A helical minibinder on the strands of an Hsp90 activator homologue

The surface covered by the binder was a stretch of β-strands and adjoining loops, where exposed leucine and phenylalanine side chains lay among acidic and basic ones. It belonged to an Actinomycetes protein, the Activator of Hsp90 ATPase homologue 1/2-like C-terminal domain-containing protein. Every structure and binding outcome described here came from computation, with nothing measured.

Target sequence: MEPDTILEVERQFDVPRSVLFRAFTEPKALAQWFAPDGWHVVPESVELDPKLGGRLRHTKTRDDDPSRIWVVDGLYTEVFYPDVLVTKQRISGIPGIDPAKPVELRVEFTRLGHGKTLLRIVQGPYTSEAAQDYSDGWESILNHLQEYLDATQSVSS

Starting binder, 86 residues: DDDDDDDDDDDDDDDDDDDSPESKARRLEKYISQAYKALINFIEWLLESAEESGGSGSVARALRELREFIRKVFRYLYRMILRLLQ

The binder presented its second and third helices to this surface. Each candidate was made from the running best and compared with it, and all mutations refer to the binder.

The first candidate was R75N/I81Y. Arg75 had formed salt bridges with the target's Glu78 and Glu104, while Ile81 lay against target Leu52. Predicted binding was greatly reduced, and no reliable pose emerged. Lost charge pairing or crowding by tyrosine could have been responsible.

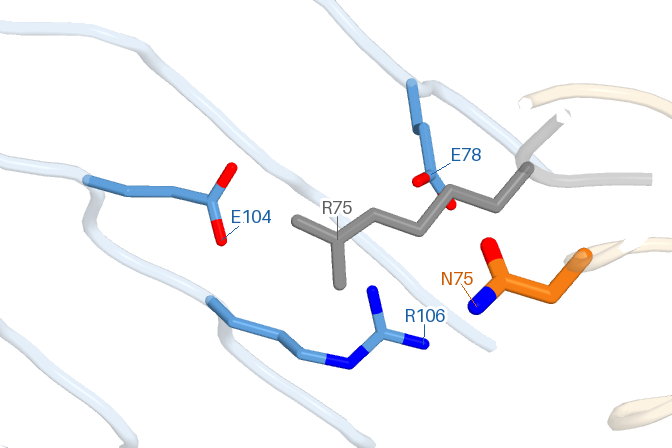
R75N near target Glu78, Glu104 and Arg106, with the old side chain gray, the new one orange and target residues blue. In every panel, a dashed line is a polar contact in that particular model; the discussion ignores those that don't recur across predictions.

In D6A/R26Y, Asp6 had no lasting contact, whereas Arg26 rested on target Lys51 and hydrogen-bonded to the Leu52 backbone. The pair was expected to hurt. Its placement was uncertain, perhaps because tyrosine could not reproduce that bond.

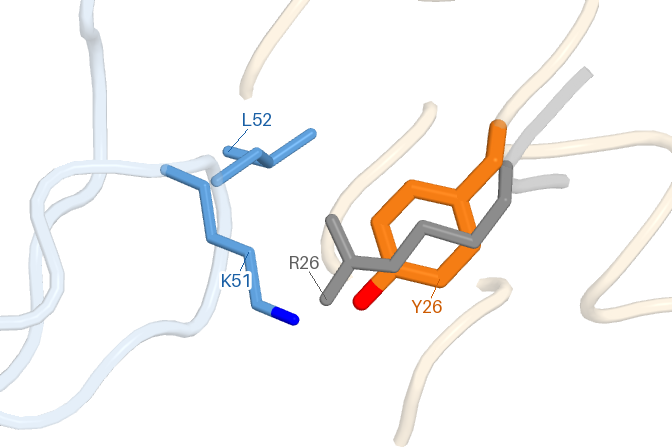
R26Y beside target Lys51 and Leu52.

I32V/I40M altered Ile32, which made no regular contact, and Ile40, which leaned on target Asp83. It came out ahead in the prediction and became the running best. Val32 stayed off the target, Met40 only grazed Asp83, and binder Arg79 lost its salt bridge to target Glu104. These contacts did not explain the gain.

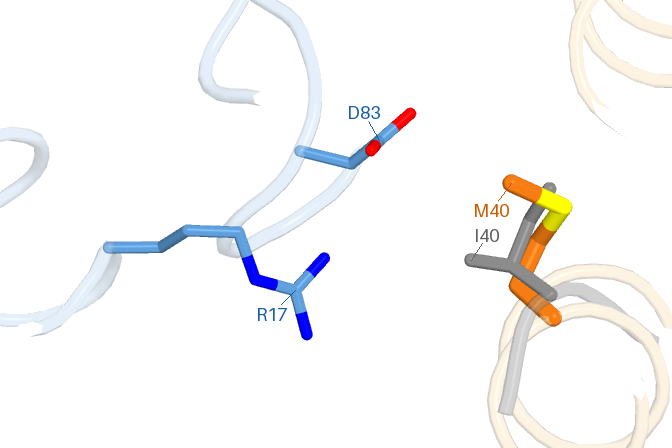
I40M with target Arg17 and Asp83.

Next came Y36H/K37R. Tyr36 had lain against target Phe80 and Asp83, hydrogen-bonding to the latter; Lys37 had no stable partner. Predicted binding was greatly improved, and both mutations were carried forward. His36 kept the Phe80 contact, binder Met40 joined it, and Arg37 lay on the same ring while bonding to the backbone of target Tyr81. Binder Glu44 also gained a salt bridge to target Arg17. Closer enclosure of Phe80 plausibly outweighed contacts lost elsewhere, though neither mutation could be credited alone.

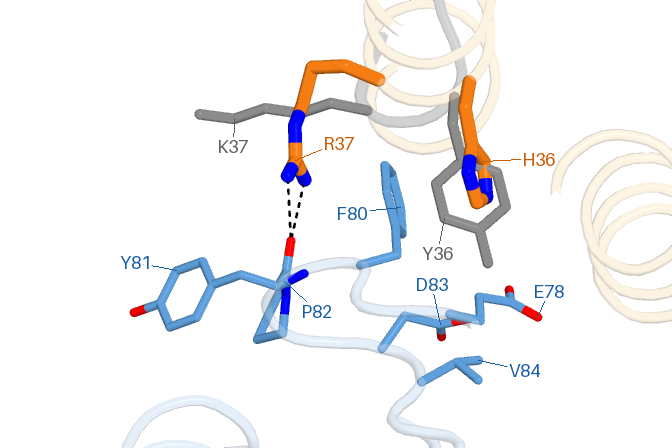
Y36H/K37R around target Phe80, Tyr81 and Asp83.

R37V/E48I replaced that arginine, with its Phe80 contact and backbone bond, along with Glu48, which skimmed target Arg111. This candidate was inferior by the score. Val37 still met Phe80 and Ile48 settled against Arg111, but valine's side chain cannot donate a hydrogen bond, a likely cost.

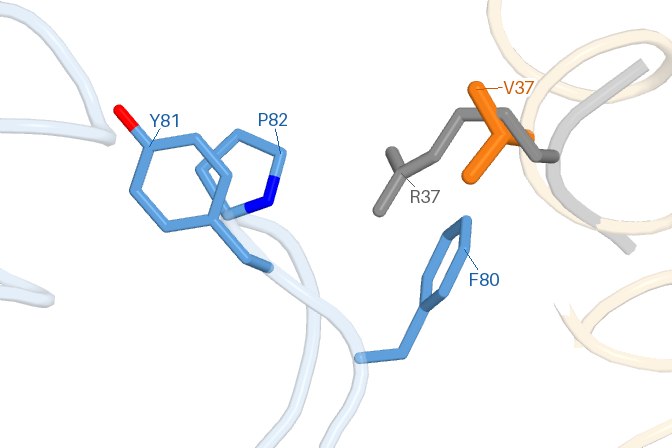
R37V beside target Phe80, Tyr81 and Pro82.

D17G/E48D changed Asp17, which had no steady partner, and Glu48 at the fringe of target Arg111. It was predicted to be harmless but no better, and was not kept. Asp48 formed a salt bridge with Arg111, while binder Arg71 lost a backbone bond to target Phe109. Exposed ion pairs often add little, since water competes for both charges.

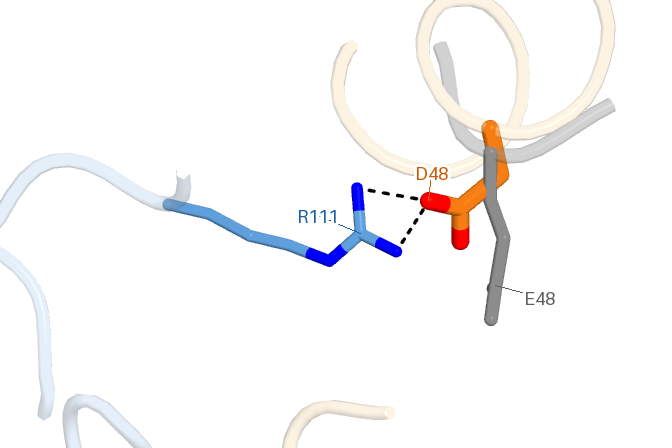
E48D beside target Arg111.

Y78L/I81T involved Tyr78, which covered the target's Leu52 and Glu78, and Ile81, another neighbor of Leu52. It fell far behind in the prediction, without a dependable pose. Smaller side chains, one of them polar, may have left the leucine poorly covered.

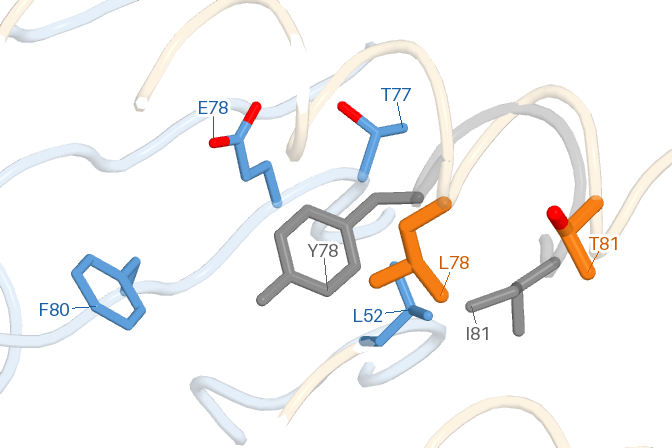
Y78L/I81T laid onto the earlier pose, with target Leu52, Thr77, Glu78 and Phe80.

With R37I/R67Q, the residues exchanged were Arg37, engaged with target Phe80 and Tyr81, and Arg67, near the like charge of target Arg111. Predicted binding was reduced. The binder shifted, bringing its His36, Ile37 and Met40 onto target Tyr81, and Gln67 merely brushed target Arg17 and Arg111. Again, a branched hydrocarbon seemed a poor substitute for Arg37.

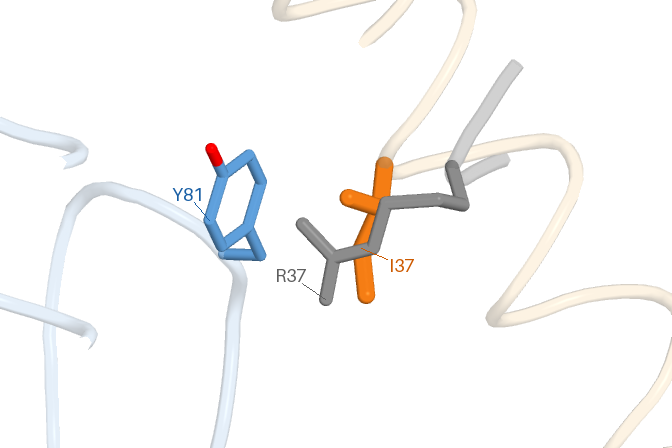
R37I near target Tyr81, with the old binder laid onto the new pose.

In E48M/R71T, Glu48 had scarcely reached target Arg111. Arg71 had paired with target Asp83 and Glu108, rested on Val84, and hydrogen-bonded to Thr110 and the Phe109 backbone. The changes were predicted to be harmful. Met48 remained marginal and Thr71 just reached target Arg106. Binder Arg37 took up Asp83, apparently without making good the lost network.

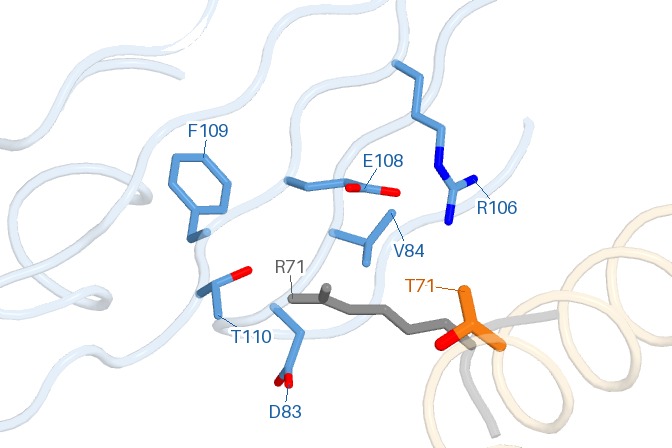
R71T among target Asp83, Arg106, Glu108 and Thr110.

L47D/R71S replaced the same networked arginine together with Leu47, which lightly touched target Arg111. It came out behind in the prediction. Asp47 found no partner, and Ser71 bonded only to target Arg106. Like threonine, serine probably lacked the reach and charge to span the two acids.

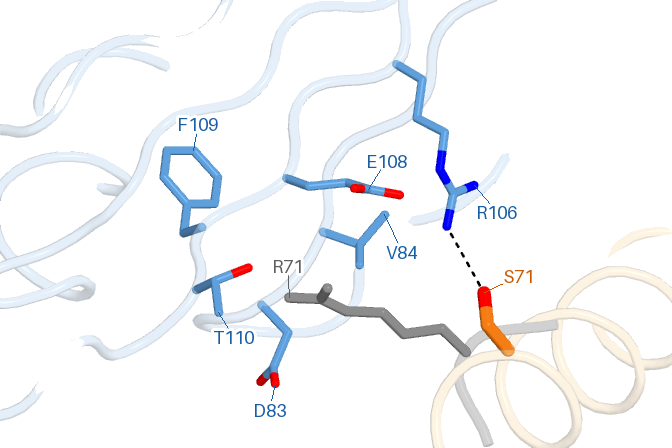
R71S among target Asp83, Arg106, Glu108 and Thr110.

H36R/S49G altered His36, which sat on target Phe80, and Ser49, which had no consistent contact. The pair was expected to hurt badly. Arg36 kept Phe80 and added a salt bridge to target Asp83, but binder Arg37 and Met40 left the ring, and the bond to target Tyr81 vanished. The longer side chain may have displaced its neighbors, and glycine may have weakened the helix.

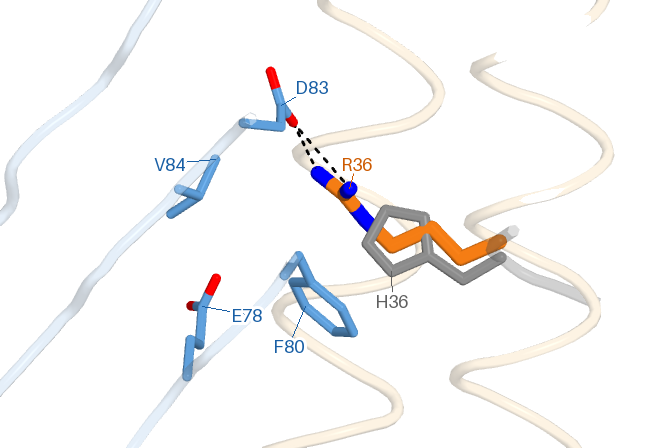
H36R with target Glu78, Phe80, Asp83 and Val84.

E44Y/L82F followed. Glu44 had paired with target Arg17 and Arg111 while lying near the like-charged Asp83; Leu82 had touched target Leu52 and Thr77. The candidate was superior by the score and became the running best. Tyr44 lay along Arg111 and bonded to its backbone, while Phe82 extended the old contacts to target Gly53 and Leu75. Broader packing or relief of repulsion could have helped, and the two mutations' shares remained unresolved.

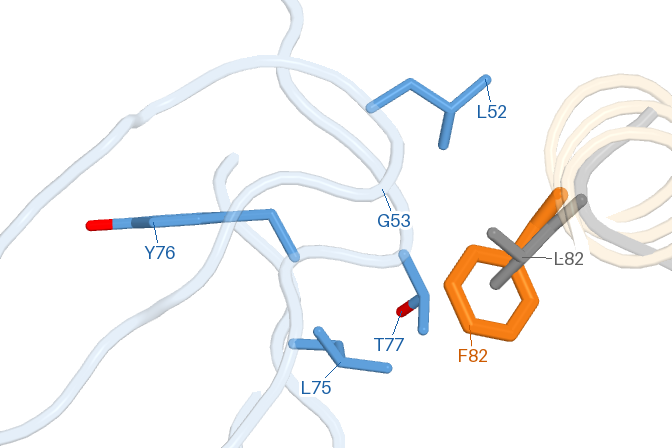
L82F against target Leu52, Gly53, Leu75 and Thr77.

E68K/I81V changed Glu68, close to the like-charged target Glu108, and Ile81, on target Leu52. Predicted binding was sharply reduced. No trustworthy pose was found, although the charge reversal looked sensible, so even trimming the isoleucine may have been costly.

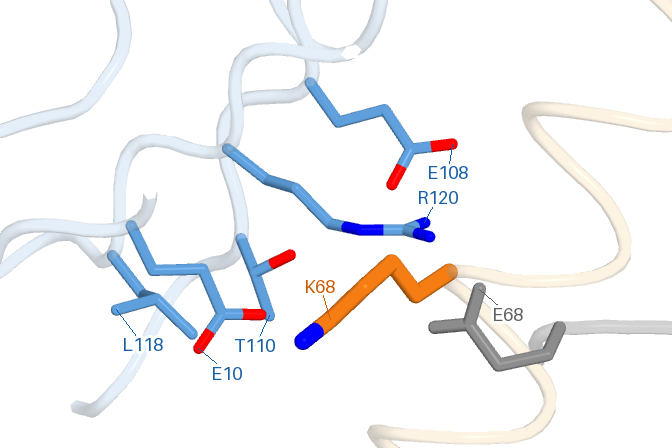
E68K laid onto the earlier pose, with target Glu10, Glu108, Thr110 and Arg120.

H36V/I81M exchanged His36 and Ile81, which rested on target Phe80 and Leu52 respectively. It was markedly inferior by the score, and the binder could not be placed with confidence. Both replacements were hydrophobic, suggesting that shape mattered too.

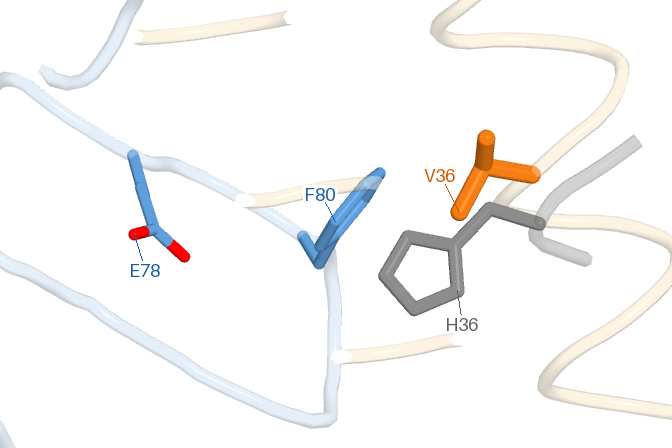
H36V near target Glu78 and Phe80.

D4S/D8A removed two charges from the binder's acidic tail, neither then in regular contact with the target. Predicted binding was essentially unchanged, and the running best stood. The new residues also stayed clear, consistent with a tail that contributed little.

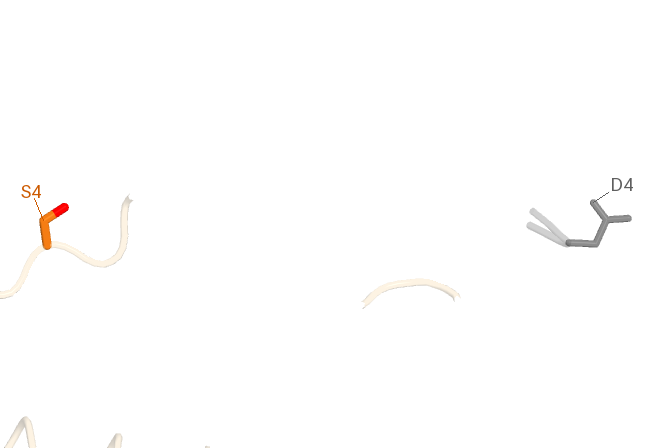
D4S, with the old binder laid onto the new pose and no target residue close enough to draw.

In R26Q/I81L, Arg26 had bonded to the backbone of target Leu52, near the like charge of Lys51, and Ile81 had touched the Leu52 side chain. The result was far behind in the prediction. The binder moved, and neither new residue held a contact, suggesting a loosened grip on that loop.

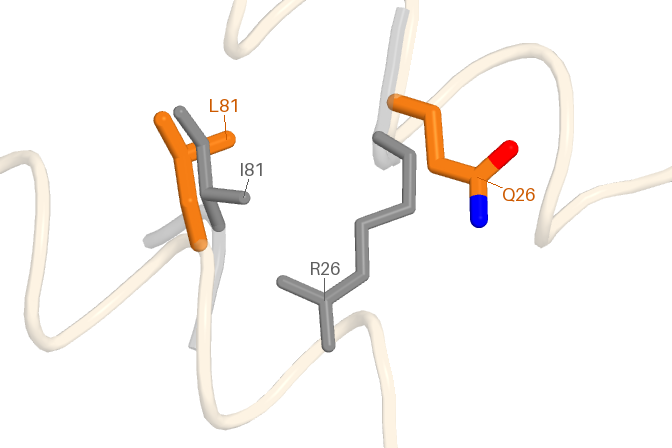
R26Q/I81L, with the old binder laid onto the new pose and no target residue close enough to draw.

I81F/F82Y altered Ile81, on target Leu52, and Phe82, spread across target Leu52, Gly53, Leu75 and Thr77. It was predicted to be very harmful. The pose was doubtful; extra bulk or a hydroxyl in a snug patch might have been to blame.

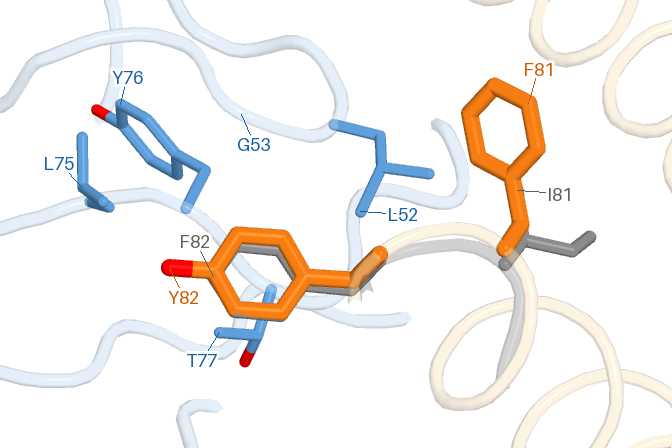
I81F/F82Y with target Leu52, Gly53, Leu75 and Thr77.

The best design overall was the one completed by E44Y/L82F, carrying I32V/Y36H/K37R/I40M/E44Y/L82F. Its interface was modelled confidently, and its predicted binding was greatly improved over the start.

Final binder: DDDDDDDDDDDDDDDDDDDSPESKARRLEKYVSQAHRALMNFIYWLLESAEESGGSGSVARALRELREFIRKVFRYLYRMIFRLLQ

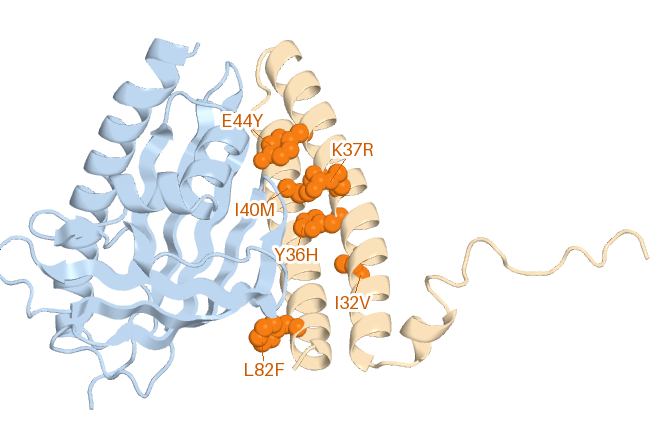
The final complex, with the target pale blue, the binder pale orange and side chains that differ from the start as orange spheres.

The predictions favored a binder that covered two hydrophobic spots. Around target Leu52, they favored Ile81 and an aromatic Phe82, accompanied by Glu29 and Leu85, with Arg26 bonding to the backbone and Tyr78 on nearby target Glu78. Around target Phe80, they favored a compact ring in His36, a flexible Met40 and a long hydrogen-bond donor in Arg37. The target's Asp83 and Glu108 suited the reach and positive charge of binder Arg71, and target Arg111 accommodated an aromatic Tyr44.

The predictions argued against short residues at binder position 71, branched hydrocarbons at 37, and above all replacing Ile81. Every candidate that changed this isoleucine fared far worse, whether the substitute was smaller, larger or isomeric, although each also carried a second mutation. Trimming the tail's charge or adding a peripheral salt bridge brought no predicted gain, and a new salt bridge did not rescue a candidate that lost packing around target Phe80.